# Nanobody swaps against a head decoration protein

Target, the head decoration protein from Sphingomonadaceae: MPNIPYGGEGVPSGVDTQEFSYVELLAGHTPEFLAVPGYQGDGSVALPAFSVVGVTAGNLALAEQDALPLAIGITSAPILANGDVQKVGLIRGGNFNLDALNWHASFDTDAKKIAAFEGAPTPTNIVLQKVG

Starting nanobody, numbered sequentially along its chain: QVQLQESGGGLVEAGGSLRLSCLGSGLLFDFNVMGWFRQAPGKEREFVASIKIDDGSTNYADSVKGRFTISRDNAKNTVYLQMSSLKPEDTAVYYCAGKLPSGRVVWGQGTQVTVSS

Modelled complex:
């Protein structure tokens, strides 16, 4: 079982081997992983960790592929549907396996997912690829 | 090469109105959706309004619904943002944006809107 503590690395690992042997979160080490504080969810809808999100009315929400509210990052922790404002870090940089992320249903092909962060405003520097 | 150019920003008193324009050079109809974002000092750029090019359907941020209207004029390759009942919190740089079918976003350079109290 993996013994990396939850919360210690910012990337979950199942006990000793689980999280990184089933679907790896990272697809590479470049660009460097970067998470930035100062984002929040309002608790109206649950967002799993590693959701592809943008900001709507000051709160994080799943980005939609064919709408103009943009994908700007990936959530680093879950946001619970508890009705409370919850401050979270937002991943703004890194190289990720697109299959490890939580997507709005409008991203219905790998090509759309790979393109999700193209043209995103700075400081977003996220590369997505299919591992395998 | 697609470019977007905003105009119409300026200083206006609270309760006043402005109309922003976004001129697309040569490729307005290549976008699936066009719209406006704004960025206040020290804040992230946020969505304001959008219009889909094919059917004209619109979407607005909750903070501007009922006060702002997005529209387009295909003959002039221009998208407009009519802003009314302006508040000091509407003060920001306003950016025009267009989203290509690929998902790629093209940005304008921005125009300053300042609402005095």

All structures and binding outcomes here are computed predictions, not measurements.

## Round 1: V105Y

The nanobody's V105, in CDR3, rests against target L70. With tyrosine there, the design is expected to be a much weaker binder than the start. No reliable binding arrangement emerges, perhaps because the ring is too large for the space beside L70.

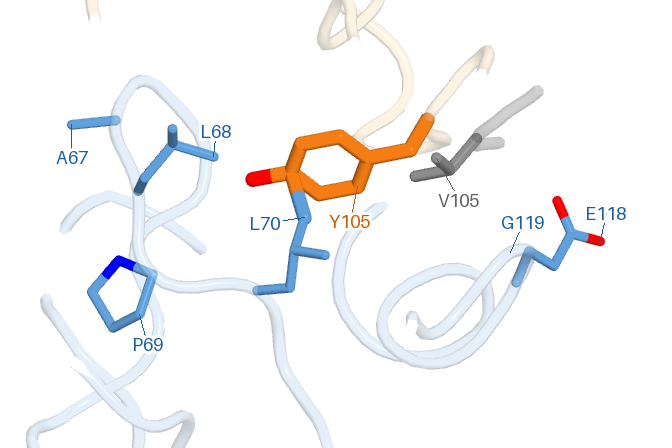
V105Y near target L68, L70, E118 and G119, with the old side chain gray, the new one orange and target residues blue. Each close-up shows one of several predicted models, with close polar atoms joined by dashes; only those that persist from model to model count as bonds in the text.

## Round 2: S50F+G103L

S50 in CDR2 touches target L68, while G103 in CDR3 grazes target Q65 and E118. The pair is expected to give a far weaker binder than the start. Its placement is uncertain, and either added bulk could be responsible.

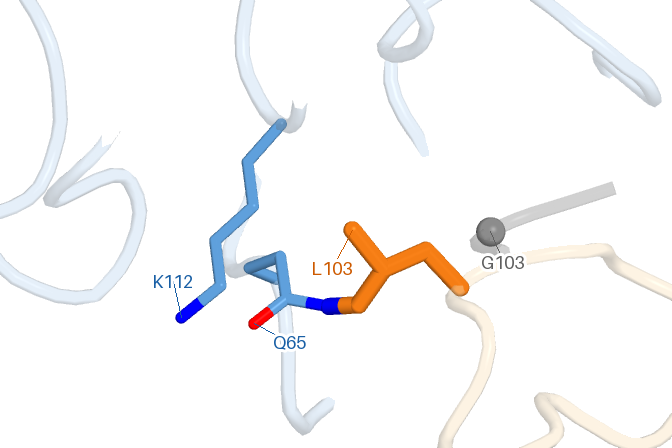
G103L beside target Q65 and K112.

## Round 3: K52V

CDR2's K52 has only marginal contact with target D66. A much weaker binder is expected, and no dependable complex is found. Lysine may offer a useful charge attraction to the aspartate, though so faint a contact hardly explains the drop.

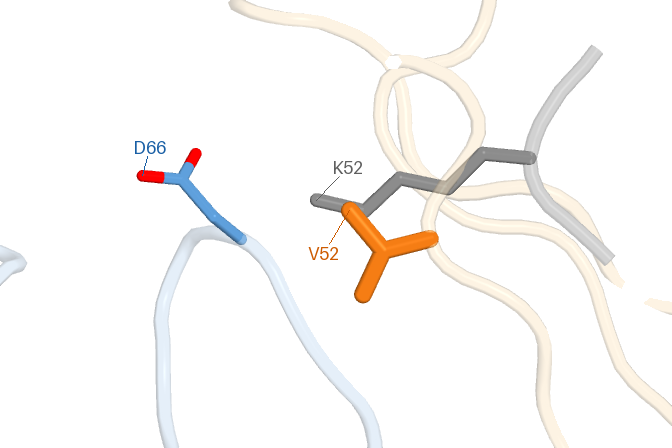
K52V near target D66.

## Round 4: S102L

S102 in CDR3 just brushes A115, on a target helix. The leucine variant is expected to be a much stronger binder and becomes the current lead. L102 lies against target A111, and its backbone hydrogen-bonds to target Q65. The longer nonpolar side chain probably reaches helix surface that serine cannot, steadying the loop.

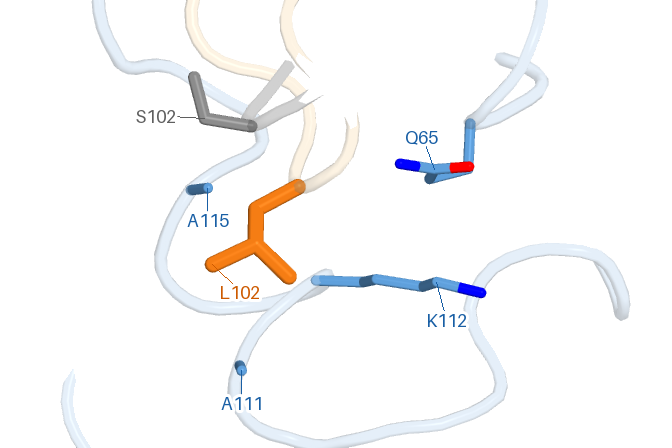
S102L with target Q65, A111, K112 and A115.

## Round 5: G103S

In the current lead, G103 skims target Q65, A115 and E118. Serine is expected to make a far weaker binder. It hydrogen-bonds to Q65 and touches A115, and nanobody K99 gains contact with target L70, but L102 loses its backbone bond to Q65. Even a small side chain may disturb a loop shape that depends on glycine.

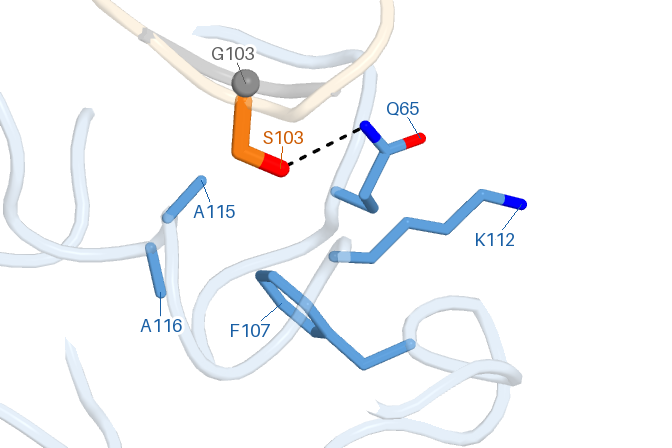
G103S among target Q65, F107, K112, A115 and A116.

## Round 6: V33A+K99N

V33 in CDR1 contacts target L68, and K99 in CDR3 hydrogen-bonds to the backbone of target Q65 and A67. Together the swaps are expected to yield a much weaker binder than the current lead, with no trustworthy placement. Asparagine may be too short to reach that backbone, but alanine also offers L68 less surface.

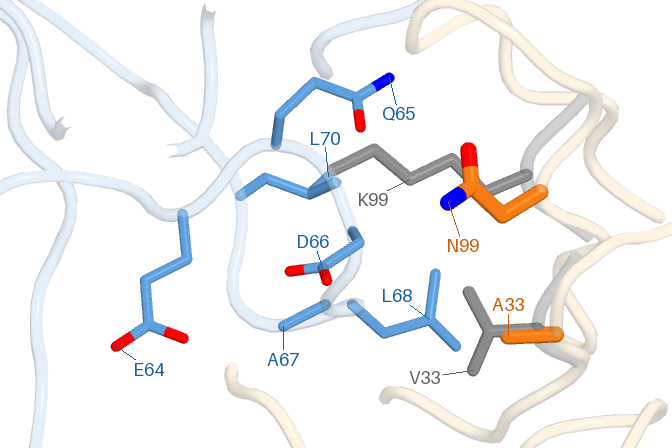
K99N and V33A laid onto the earlier design's pose, near target Q65, A67, L68 and L70.

## Round 7: S50N+K99L

These swaps replace the nanobody serine beside target L68 and the lysine bonded to the target's Q65 and A67 backbone. The result is expected to be a far weaker binder. Its position on the target is unresolved. Leucine's side chain cannot donate hydrogen bonds, a plausible cause, although S50N may contribute.

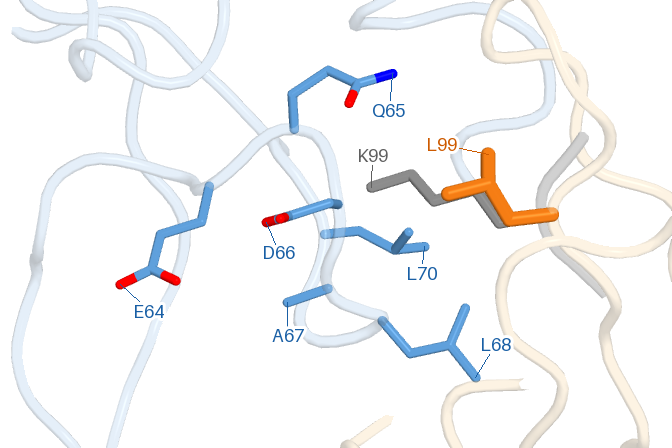
K99L laid onto the earlier design's pose, beside target Q65, A67, L68 and L70.

## Round 8: G35T

G35 in CDR1 sits at the edge of contact with target L68. With threonine, a much weaker binder is expected. No convincing complex forms, suggesting little room for a branched side chain here.

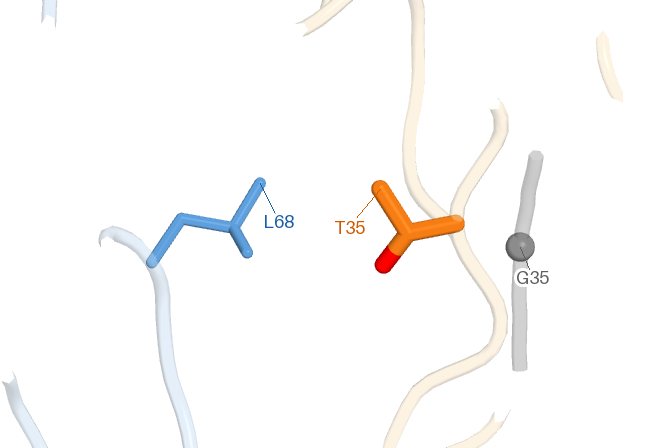
G35T next to target L68.

## Round 9: N59L+R104K

N59 in CDR2 grazes target P69, and R104 in CDR3 leans on target E118. The variant is expected to be about as strong a binder as the current lead, which stays. L59 now rests on P69, and K104 keeps the E118 contact and the positive charge. Both positions may be tolerant, or their effects may cancel.

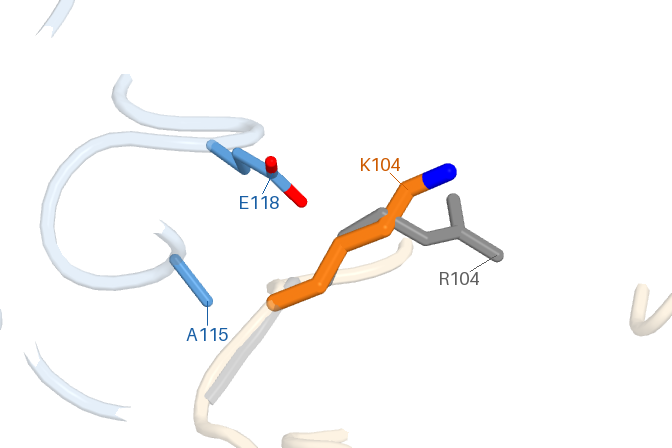
R104K beside target A115 and E118.

## Round 10: G103I

Isoleucine replaces the CDR3 glycine lying close to target Q65, A115 and E118. This design is expected to be a much weaker binder. It has no reliable placement; branching next to the backbone probably restricts the loop.

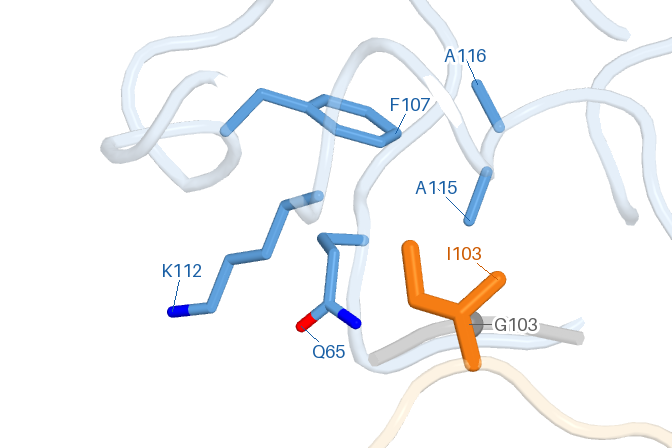
G103I among target Q65, F107, K112, A115 and A116.

## Round 11: G103M

The same glycine, lightly touching target Q65, A115 and E118, becomes a flexible, unbranched methionine. The expectation is a far weaker binder, with the complex left uncertain. Branching alone therefore seems not to be the problem.

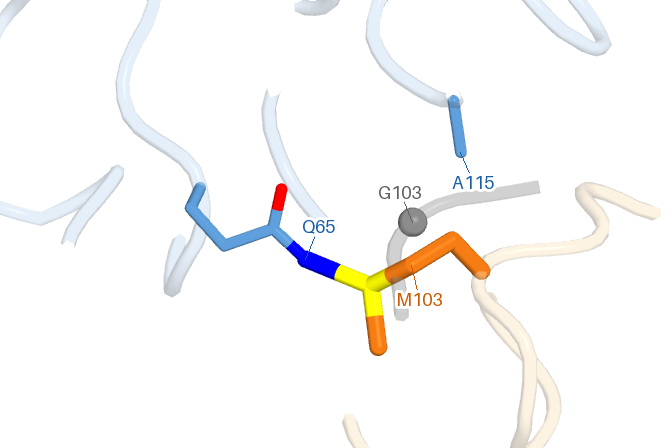
G103M near target Q65 and A115.

## Round 12: G35P

Proline takes the place of the CDR1 glycine that skims target L68. It is expected to make a weaker binder than the current lead. P35 meets L68 and nanobody K99 reaches target L70, but the nanobody's F37 and S50 lose L68, and its F47 loses target P69. The ring may displace L68 from its other partners.

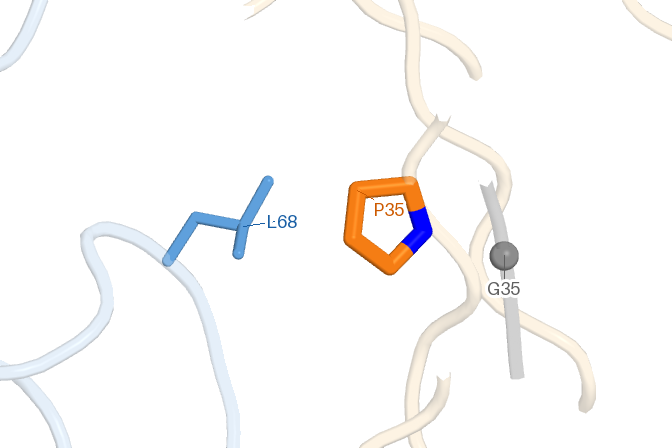
G35P next to target L68.

## Round 13: G103R

Arginine puts a positive charge at the nanobody glycine bordering target Q65, A115 and E118. A much weaker binder is expected. No dependable arrangement appears, so any attraction to E118 apparently cannot make up for losing glycine.

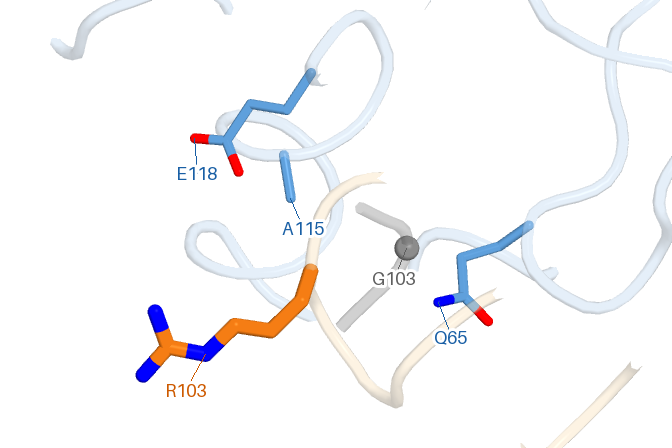
G103R laid onto the earlier design's pose, near target Q65, A115 and E118.

## Round 14: K99D+L102F

In CDR3, K99 bonds to the backbone of target Q65 and A67, while L102 touches target A111 and bonds to Q65 through its own backbone. The combination is expected to be a far weaker binder, and its placement is unclear. Aspartate would suit backbone carbonyl oxygens poorly, and phenylalanine might crowd the helix; the effects cannot be separated.

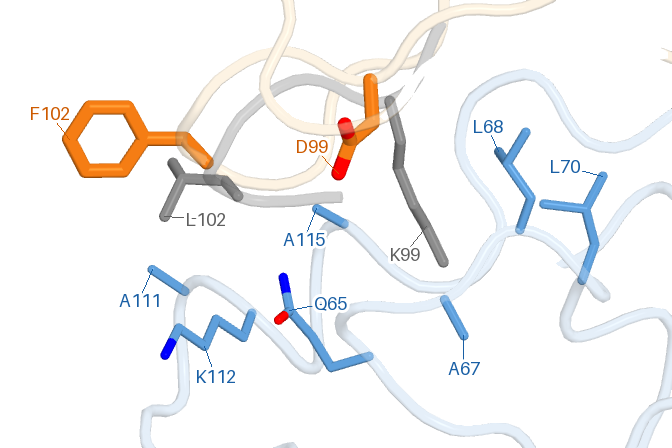
K99D and L102F laid onto the earlier design's pose, with target Q65, A67, A111 and A115.

## Round 15: L102T

This swap changes only the nanobody leucine that contacts target A111 and Q65. Threonine is expected to give a much weaker binder. T102 merely grazes target Q65, K112 and A115. Nanobody R104 loses target E118, V105 loses a backbone hydrogen bond to E118, and W107 loses target P121. Like serine, threonine seems too short and polar to hold CDR3 in place.

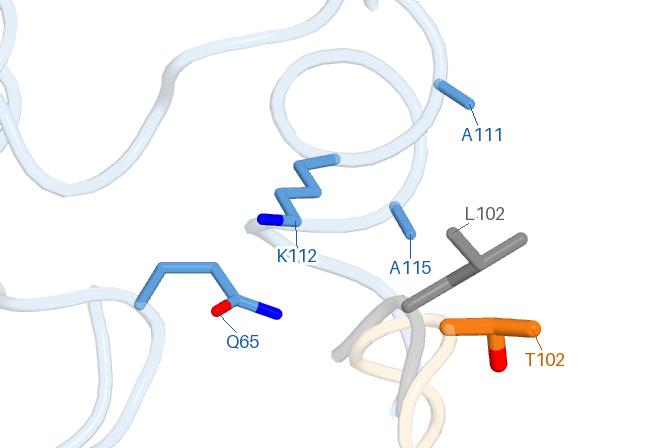
L102T with target Q65, A111, K112 and A115.

## Round 16: K99Y+R104L

Both CDR3 residues are positively charged, K99 bonding to the target's Q65 and A67 backbone and R104 touching target E118. The variant is expected to be a far weaker binder, without a credible complex. Loss of the lysine is a likely cause, though this swap, like the others at K99, comes paired with a second.

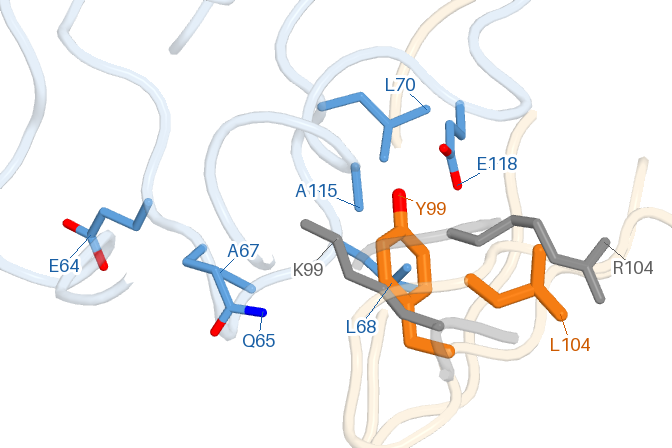
K99Y and R104L laid onto the earlier design's pose, near target Q65, A67, L70 and E118.

## Round 17: G35A+R104S

The nanobody's G35 lightly touches target L68, and its R104 lies against target E118. This pair is expected to be a stronger binder and becomes the current lead. A35 makes no steady target contact, S104 still touches E118, and nanobody K99 gains target L70. The nanobody's V33, R45 and F47 lose target L68, P121 and P69, respectively. These contacts do not explain the gain, and neither swap can be credited alone.

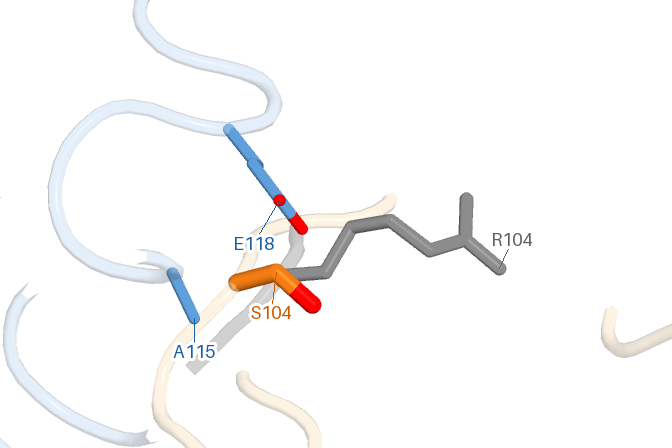
R104S beside target A115 and E118.

## Final design: G35A+S102L+R104S

The best design overall carries the swaps from rounds 4 and 17. It is expected to be a much stronger binder than the start, and its interface is predicted with confidence.

Final sequence: QVQLQESGGGLVEAGGSLRLSCLGSGLLFDFNVMAWFRQAPGKEREFVASIKIDDGSTNYADSVKGRFTISRDNAKNTVYLQMSSLKPEDTAVYYCAGKLPLGSVVWGQGTQVTVSS

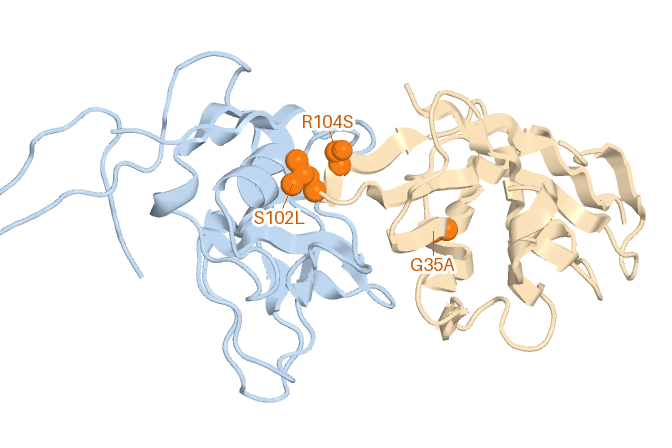
The final complex, with the target pale blue, the nanobody pale orange and side chains that differ from the start as orange spheres.

## What this target wants

The predictions favor a CDR3 that hydrogen-bonds to the target's loops. Nanobody K99, long and positively charged, reaches the backbone of target E64, Q65 and A67. The backbones of nanobody P101 and L102 bond to target Q65, and that of V105 pairs with target E118. Leucine is favored at 102 over short polar residues, although its contact with target A111 is not evident in the final design.

Around this, the predictions favor nonpolar cover for two target leucines: the nanobody's F37, V105 and W107 on L70, and its F47, with the small S50, on L68. Framework W107 also touches target P121 and bonds to the G119 backbone. Framework E44 supplies an acidic partner for target R92 and a hydrogen bond to target Y39. F37, E44, F47 and W107 are never swapped, so their roles rest on modelled contacts alone.

On the nanobody, the predictions favor glycine at 103, glycine or alanine at 35, and keeping K52 and K99, with the K99 evidence coming only from paired swaps. Position 104 appears not to need a positive charge. They argue against any tested side chain at 103, threonine or proline at 35, and tyrosine at 105, even where a swap adds a contact of its own.